The starting design was a nanobody modelled against a cyanovirin-N domain-containing protein from Calocera cornea HHB12733, or possibly one domain of it.

Target: MRFLSFAALFGLALAERTGPLRPRQSPQSCDFYKCPSNDARGSDLMAALTSVGTEHTVNCEYFDLTSCYYNYNTGAEDIAPQPCPPAAACVPHSQPITCTSYGCPTILGTTYLDSNFLDIDGLEVWACDYLYSGSQTDTVSCEYFTSMNGQVYSAYSTRPGGASQCPPRISCA

Starting nanobody: QVQLVESGGGLVQPGRSLRLSCAASGYTIGGRVLAWYRQAPGKQRELVASIFRRGVTLYADSVKGRFTISRDNGKNTVYLQMNSLKPEDTAVYYCNVDIGRYWGQGTQVTVSS

Backbone model:
Amino acid sequence: MRFLSFAALFGLALAERTGPLRPRQSPQSCDFYKCPSNDARGSDLMAALTSVGTEHTVNCEYFDLTSCYYNYNTGAEDIAPQPCPPAAACVPHSQPITCTSYGCPTILGTTYLDSNFLDIDGLEVWACDYLYSGSQTDTVSCEYFTSMNGQVYSAYSTRPGGASQCPPRISCA
Amino acid sequence: QVQLVESGGGLVQPGRSLRLSCAASGYTIGGRVLAWYRQAPGKQRELVASIFRRGVTLYADSVKGRFTISRDNGKNTVYLQMNSLKPEDTAVYYCNVDIGRYWGQGTQVTVSS
């Protein structure tokens, strides 16, 4: 049972006529999953990675030292004990991102430092780096696949509240 | 194929020091977040120390001031210097590269009289 029926999706119009309790438009389905900004105790995200190699997980680390791993395809728990959130955060589908050139998002409390292309196991990644204002060492990094409609590859920061500011998709200049 | 090989574990008396090494092959660690985790019997794996690519380090409260994470990008190796060891530091120590992407097989550290 590996094929989704597109006829089932287009059948929603008939269901709307016969099922008044169902919303006219289904909630937007998730395009991918990312780490929640906080764990269940309110600790901020320290580091996030979308692992696409042999393991397909969303890897989340929080400043209270909690580590949470989620299934890449469903956002469901893989290894996510308390106080891990019960699921990774849904990122809805968006229009295709077509950049002439890539840019870096604004990260509050920081100054842009540099940006680079990386090769991650044959996948091109656009990396944006920042320094916290008044620091020469505290950083935020937001890294994005240039494929997969700009999906975030990783986000990490040395202070609370940094990594969670990384947008879920790549920025155009 | 990526391999992480930890070494430097062993049995030591309380108050002594050990230095753990994790040599990477098949993957360049420069520019990556590196970490050490540990797991004691019957406990969850916990983060011990992380080092970010610009040299900022983060430590678990239980090891601050005693442990030092460092890296040598030229040798493709991450280290954990463990001073003033306590019986509570007894665990299998795991090297981690790139926020959970690659793990070593672990090296045992036992601190006992």

Numbering is sequential along each chain, with no antibody scheme. All structures and outcomes here reflect how a structure prediction saw the interface, and none was measured in a lab.

The binder lay across the target's strands. Its CDR2 covered target Met46 and Tyr156 to Thr158, its CDR3 reached target Ala47 to Leu49 and Asp121, and its framework met target Glu61, Leu65 and Pro81.

## Step 1: Position 99

The substitution was isoleucine 99 to glutamate. The isoleucine had rested against target Ala47, Ala48, Leu49 and Tyr156, with a backbone hydrogen bond to Asn59. Predicted binding was much weaker, and no reliable pose emerged. Burying a charge in this largely nonpolar patch was probably costly.

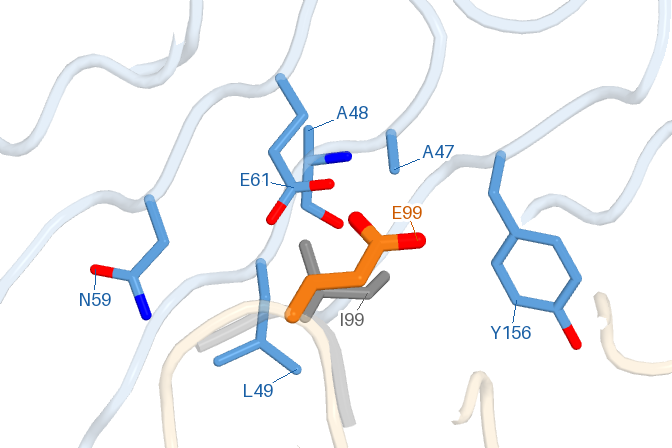
Isoleucine 99 (gray) to glutamate (orange), overlaid on the earlier pose, with target residues including Ala47, Leu49 and Tyr156 in blue. In every panel, a dashed line is a polar contact in that particular model; the text follows the consensus of the predictions, so the two can differ.

## Step 2: Position 52

Phenylalanine 52, which lay against target Met46, Tyr156, Ser157 and Thr158, became lysine. The variant came out far behind in the prediction. It could not be placed confidently, perhaps because a flexible, charged chain replaces a broad ring poorly.

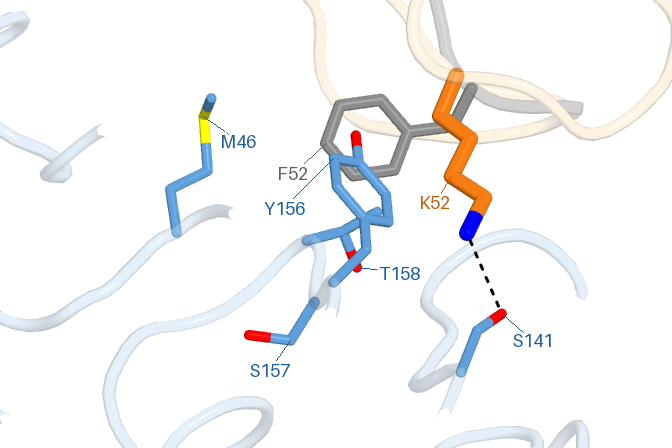
Phenylalanine 52 to lysine, near target Met46, Tyr156 and Thr158.

## Step 3: Position 98

Changing aspartate 98 to glycine removed a side chain that hydrogen-bonded to target Tyr153. Predicted binding was weaker. Glycine only grazed target Leu49 and Asn59, the pose shifted, and binder Arg101 traded its salt bridge with target Asp121 for one with Glu55. The aspartate may have helped position CDR3.

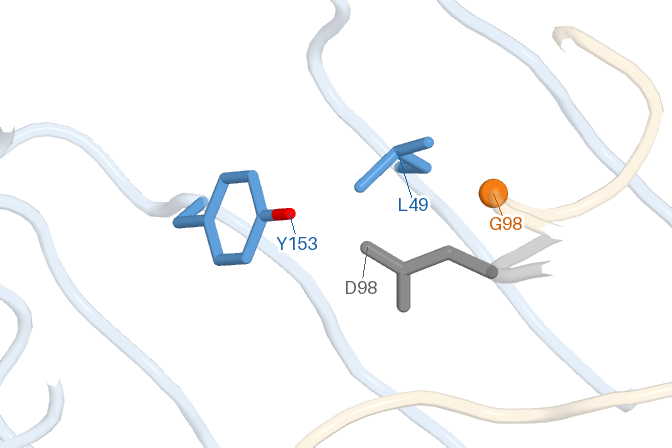
Aspartate 98 to glycine, beside target Leu49 and Tyr153.

## Step 4: Position 31

Next came glycine 31 to arginine, in CDR1, where the glycine had just brushed target Tyr156. This came out far ahead in the prediction and became the working design. The arginine only skimmed target Leu118, and binder Gln44 left target Pro81, so the contacts did not explain the gain. Replacing glycine may have stiffened the loop.

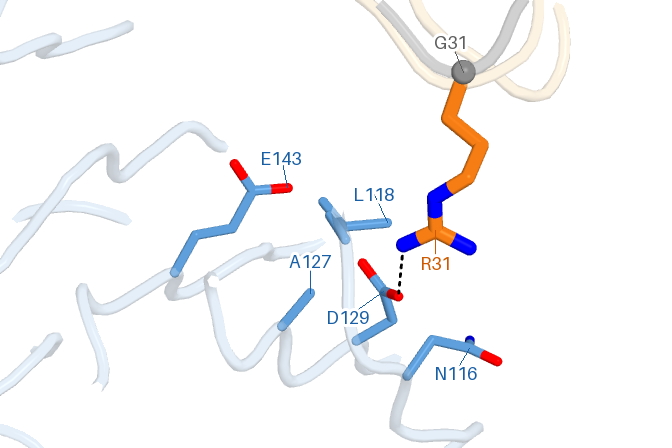
Glycine 31 to arginine, near target Leu118, Asp129 and Glu143.

## Step 5: Positions 54 and 99

Arginine 54 to serine was paired with isoleucine 99 to tyrosine. The arginine had lightly touched target Leu113, while the isoleucine sat on Ala47 to Leu49 and bonded to Asn59 through its backbone. Predicted binding was far weaker, with no dependable pose. Tyrosine may have been too bulky, but either substitution could have been responsible.

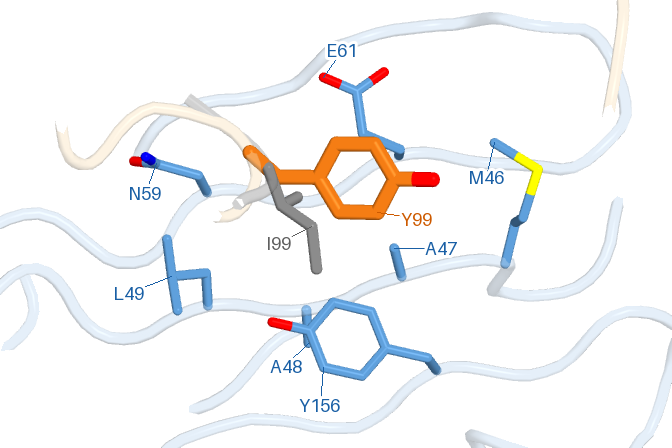
Isoleucine 99 to tyrosine, among target Ala47, Leu49, Asn59 and Tyr156.

## Step 6: Position 32

Arginine 32, which formed a salt bridge with target Glu143, was changed to tyrosine. The prediction put this well behind the working design. The ring leaned on target Ile120 instead, apparently a poor exchange for the charge pair.

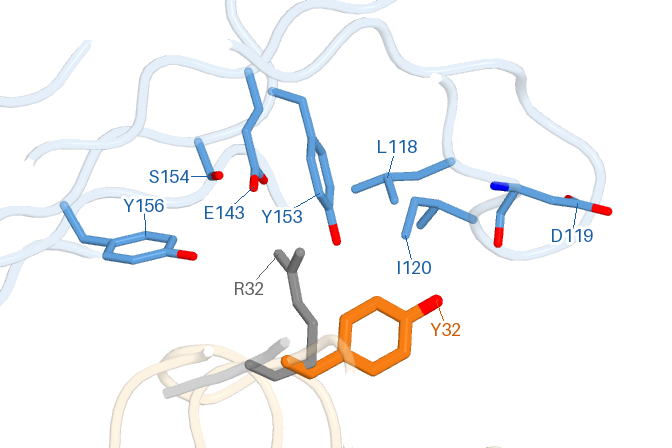
Arginine 32 to tyrosine, near target Ile120 and Glu143.

## Step 7: Position 98

The substitution of aspartate 98 to tyrosine replaced a residue that touched target Leu49 and hydrogen-bonded to Tyr153. Predicted binding was much weaker. The tyrosine met target Ala47, the pose moved, and binder Tyr37 lost its hydrogen bond to target Glu61. Like glycine, tyrosine gave up the Tyr153 bond, suggesting that a short acceptor suited this spot.

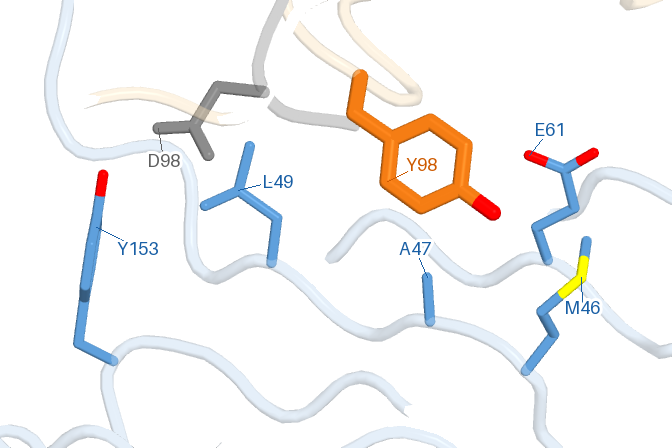
Aspartate 98 to tyrosine, near target Ala47, Leu49 and Tyr153.

## Step 8: Position 54

Arginine 54 to glutamine altered a residue in only faint contact with target Leu113. The variant fell far behind in the prediction, even though glutamine hydrogen-bonded to target Asp129 and Ser141. The contacts did not account for this, though losing a positive charge near an acidic surface might.

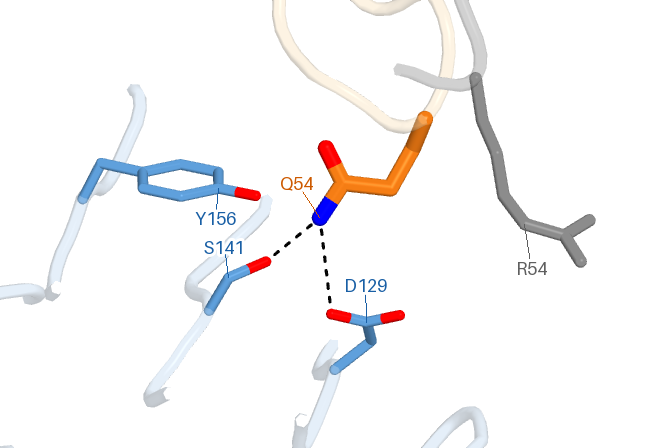
Arginine 54 to glutamine, with the old binder overlaid on the new pose, near target Asp129 and Ser141.

## Step 9: Positions 58 and 101

Leucine 58 to tryptophan came with arginine 101 to serine. The leucine had touched target Met46, and the arginine had a salt bridge to Asp121 and a hydrogen bond to Tyr153. Predicted binding was about unchanged, and the pair was not kept. In a shifted pose, tryptophan covered target Met46, Phe63, Leu65 and Thr158, while serine bonded to Ser51. Extra packing may have offset the lost salt bridge.

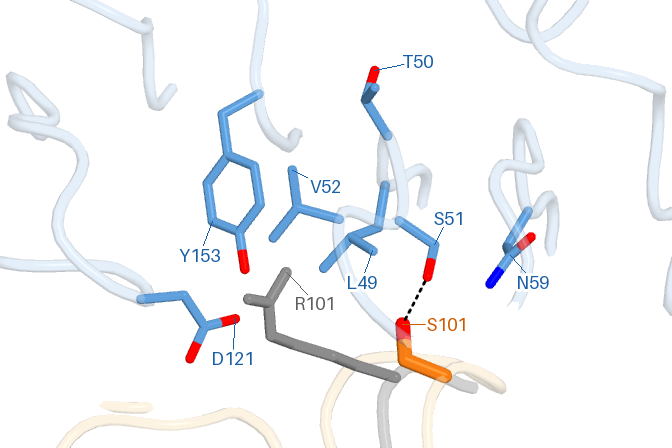
Arginine 101 to serine, near target Ser51, Asp121 and Tyr153.

## Step 10: Positions 31 and 56

This step combined arginine 31 to glycine with valine 56 to isoleucine. The arginine had grazed target Leu118, and the valine had rested on Thr137 and Thr158. Predicted binding was far weaker. Glycine held no steady contact, and isoleucine moved to target Thr139. Undoing step 4 plausibly contributed, leaving the isoleucine's own effect unknown.

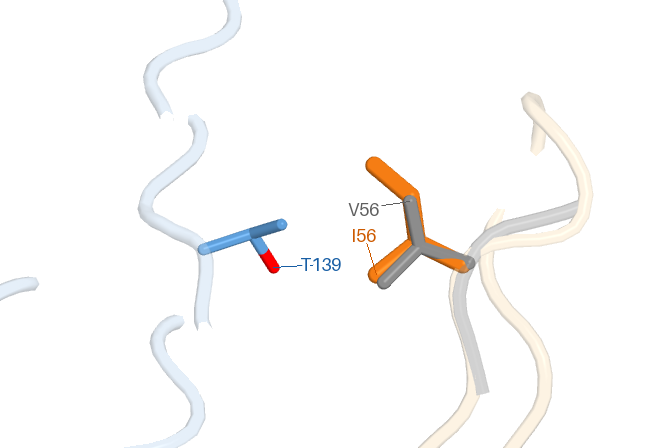
Valine 56 to isoleucine, with the old binder overlaid on the new pose, beside target Thr139.

## Step 11: Positions 58 and 99

Leucine 58 to tyrosine was made alongside isoleucine 99 to valine. The leucine had touched target Met46, and the isoleucine Ala47 to Leu49 and Asn59. The pair came out ahead in the prediction, and both entered the working design.

Tyrosine spread over target Met46, Phe63 and Thr158 and hydrogen-bonded to the Thr158 backbone. Valine kept the backbone bond to target Asn59 and nestled against Ala47, Leu49 and Glu61, while binder Tyr37 gained a bond to target Ser67. A wider ring or a trimmer side chain could each have helped, but neither was tested alone.

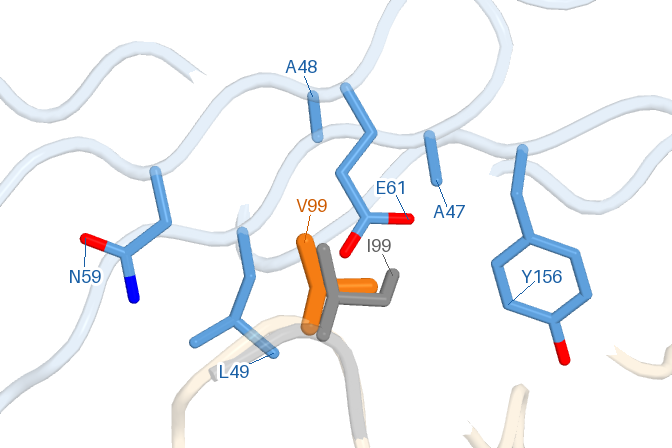
Isoleucine 99 to valine, among target Ala47, Leu49, Asn59 and Glu61.

## Step 12: Positions 31 and 33

The substitutions were arginine 31 to phenylalanine and valine 33 to proline. By now the arginine touched target Leu118, formed a salt bridge with Asp129 and made a backbone bond to Tyr156, which the valine also touched. The prediction came out roughly level, so the working design stayed.

Phenylalanine kept Leu118 and proline kept Tyr156. The pose shifted, bringing binder Tyr27 and Thr28 onto target Ile120 and Asp121, which may have compensated for the lost bonds.

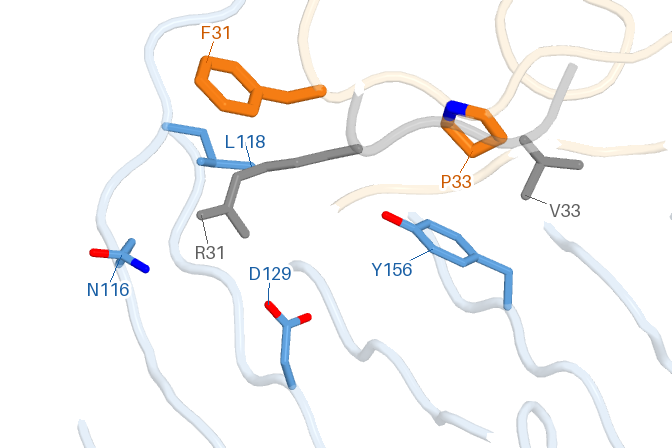
Arginine 31 to phenylalanine and valine 33 to proline, near target Leu118, Asp129 and Tyr156.

## Step 13: Position 53

Arginine 53, salt-bridged to target Asp129, became lysine. Predicted binding was stronger, and the lysine was carried forward. It kept the same bridge, and binder Trp103 gained contact with target Tyr69. A subtle improvement in fit is possible, but the local contacts offered no clear reason.

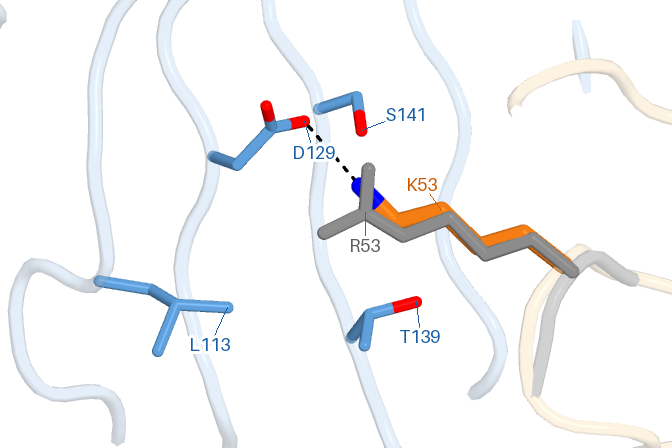
Arginine 53 to lysine, near target Asp129 and Thr139.

## Step 14: Position 33

Valine 33 to proline was tried alone, replacing a residue that lay against target Tyr156. Predicted binding hardly changed, and valine was retained. Proline touched the same ring, suggesting that either compact, nonpolar residue could serve.

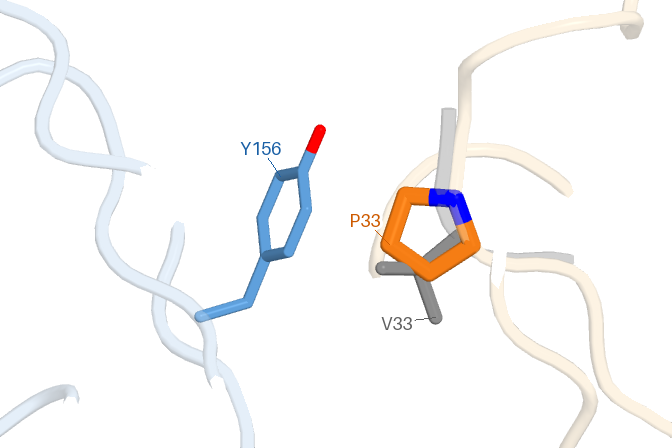
Valine 33 to proline, beside target Tyr156.

## Step 15: Positions 54 and 100

Arginine 54 to valine accompanied glycine 100 to leucine. The arginine now lay along target Leu131, Thr137 and Thr139 and bonded to the Gln136 backbone, while the glycine skimmed Asn59 and Tyr69. The pair finished far behind in the prediction.

Valine reached only target Thr139. Leucine gained contacts with target Asn59, Ser67 and Tyr69, but binder Arg32 lost hold of target Tyr156. Losing the long arginine was a likely cost, given step 8, though the leucine could have contributed.

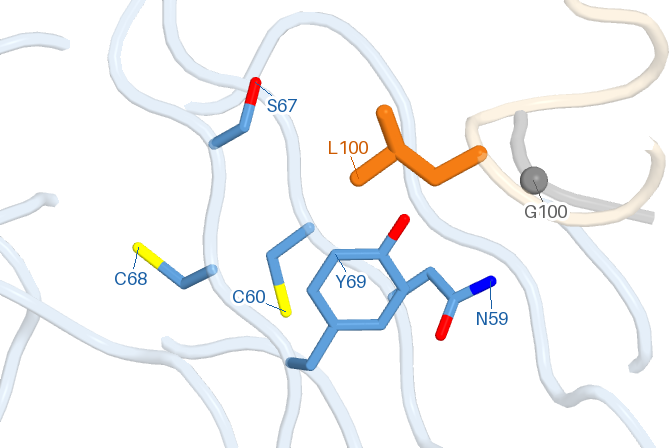
Glycine 100 to leucine, near target Asn59, Ser67 and Tyr69.

## Step 16: Positions 58 and 96

Tyrosine 58 to lysine was joined by asparagine 96 to lysine. The tyrosine had covered target Met46 and Phe63 and bonded to the Thr158 backbone, and the asparagine had brushed Glu61 and Tyr69. Predicted binding was much weaker.

Binder Lys58 kept target Phe63 and the backbone bond but lost Met46. Binder Lys96 formed a salt bridge with target Glu61, while binder Leu47 and Trp103 lost contacts. Lost packing may have outweighed the new charge pair, with neither substitution isolated.

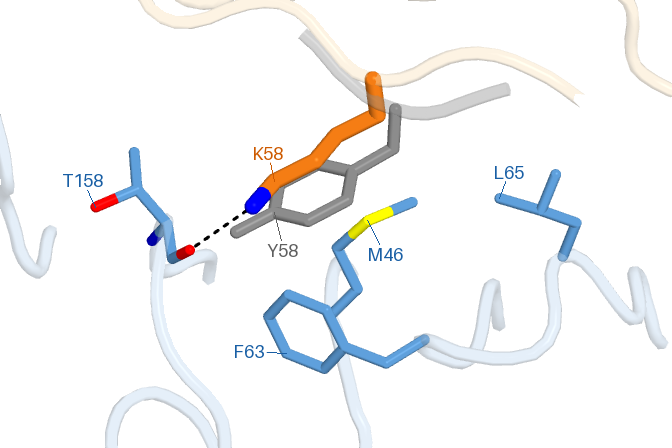
Tyrosine 58 to lysine, near target Met46, Phe63 and Thr158.

## Step 17: Position 96

Asparagine 96 to phenylalanine put a ring where there had been only light contact with target Glu61 and Tyr69. The variant came out far behind in the prediction and had no trustworthy pose. There was probably little room for a larger side chain.

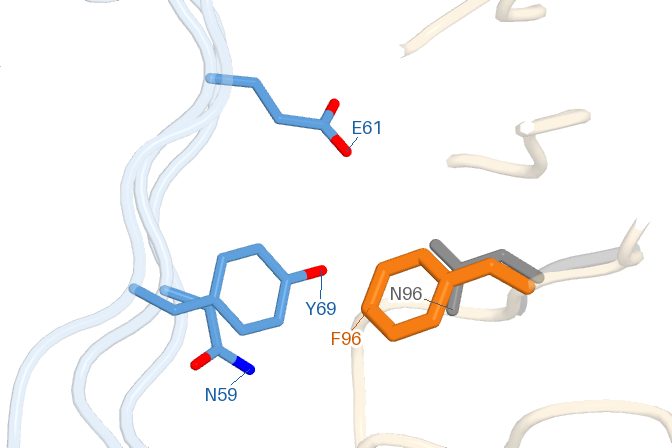
Asparagine 96 to phenylalanine, overlaid on the earlier pose, near target Asn59, Glu61 and Tyr69.

## Step 18: Position 52

Phenylalanine 52, then resting on target Met46, Ser157 and Thr158, was changed to leucine. Predicted binding was weaker. Leucine touched target Tyr156 and Thr158 but missed Met46, and binder Arg32 and Asp98 lost their hydrogen bonds to target Tyr156. Together with step 2, this suggested that the ring's shape mattered beyond being nonpolar.

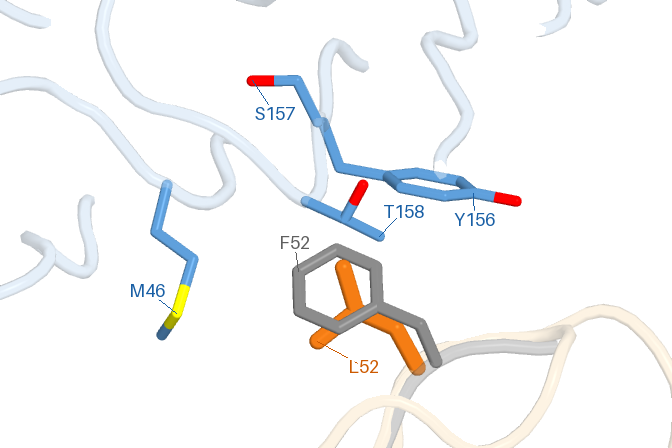
Phenylalanine 52 to leucine, near target Met46, Tyr156 and Thr158.

## What the predictions favored

The best design overall was the one from step 13, carrying Arg31, Lys53, Tyr58 and Val99. It came out far ahead of the start in the prediction, with a confidently modelled interface.

Final nanobody: QVQLVESGGGLVQPGRSLRLSCAASGYTIGRRVLAWYRQAPGKQRELVASIFKRGVTYYADSVKGRFTISRDNGKNTVYLQMNSLKPEDTAVYYCNVDVGRYWGQGTQVTVSS

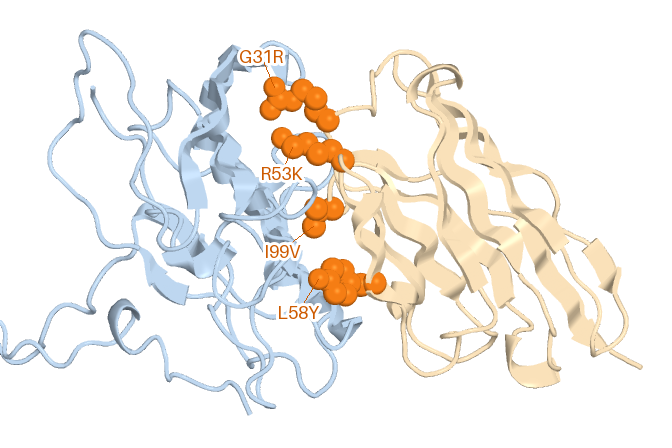
The final complex, with the target pale blue, the binder pale orange and side chains that differ from the start as orange spheres.

The predictions favored nonpolar coverage of the patch around target Met46 and Ala47 to Leu49. That meant binder Phe52, an aromatic residue at 58 reaching target Phe63 and Thr158, and a compact branched residue at 99. Binder position 33 accepted valine or proline against target Tyr156.

Around that core, they favored positive side chains facing the target's acids: binder Arg31 and Lys53 at Asp129, and Arg32 at Glu143. Binder Arg101 paired with target Asp121, though it and Arg31 could each be replaced in a paired substitution. Binder Asp98 bonded to target Tyr153 and Tyr156, and every variant lacking binder Arg54 fell far behind.

The predictions argued against charge at binder positions 52 and 99, bulky rings at 32, 96 and 98, and glycine at 31 and 98. A new hydrogen bond or salt bridge was not enough to make predicted binding stronger.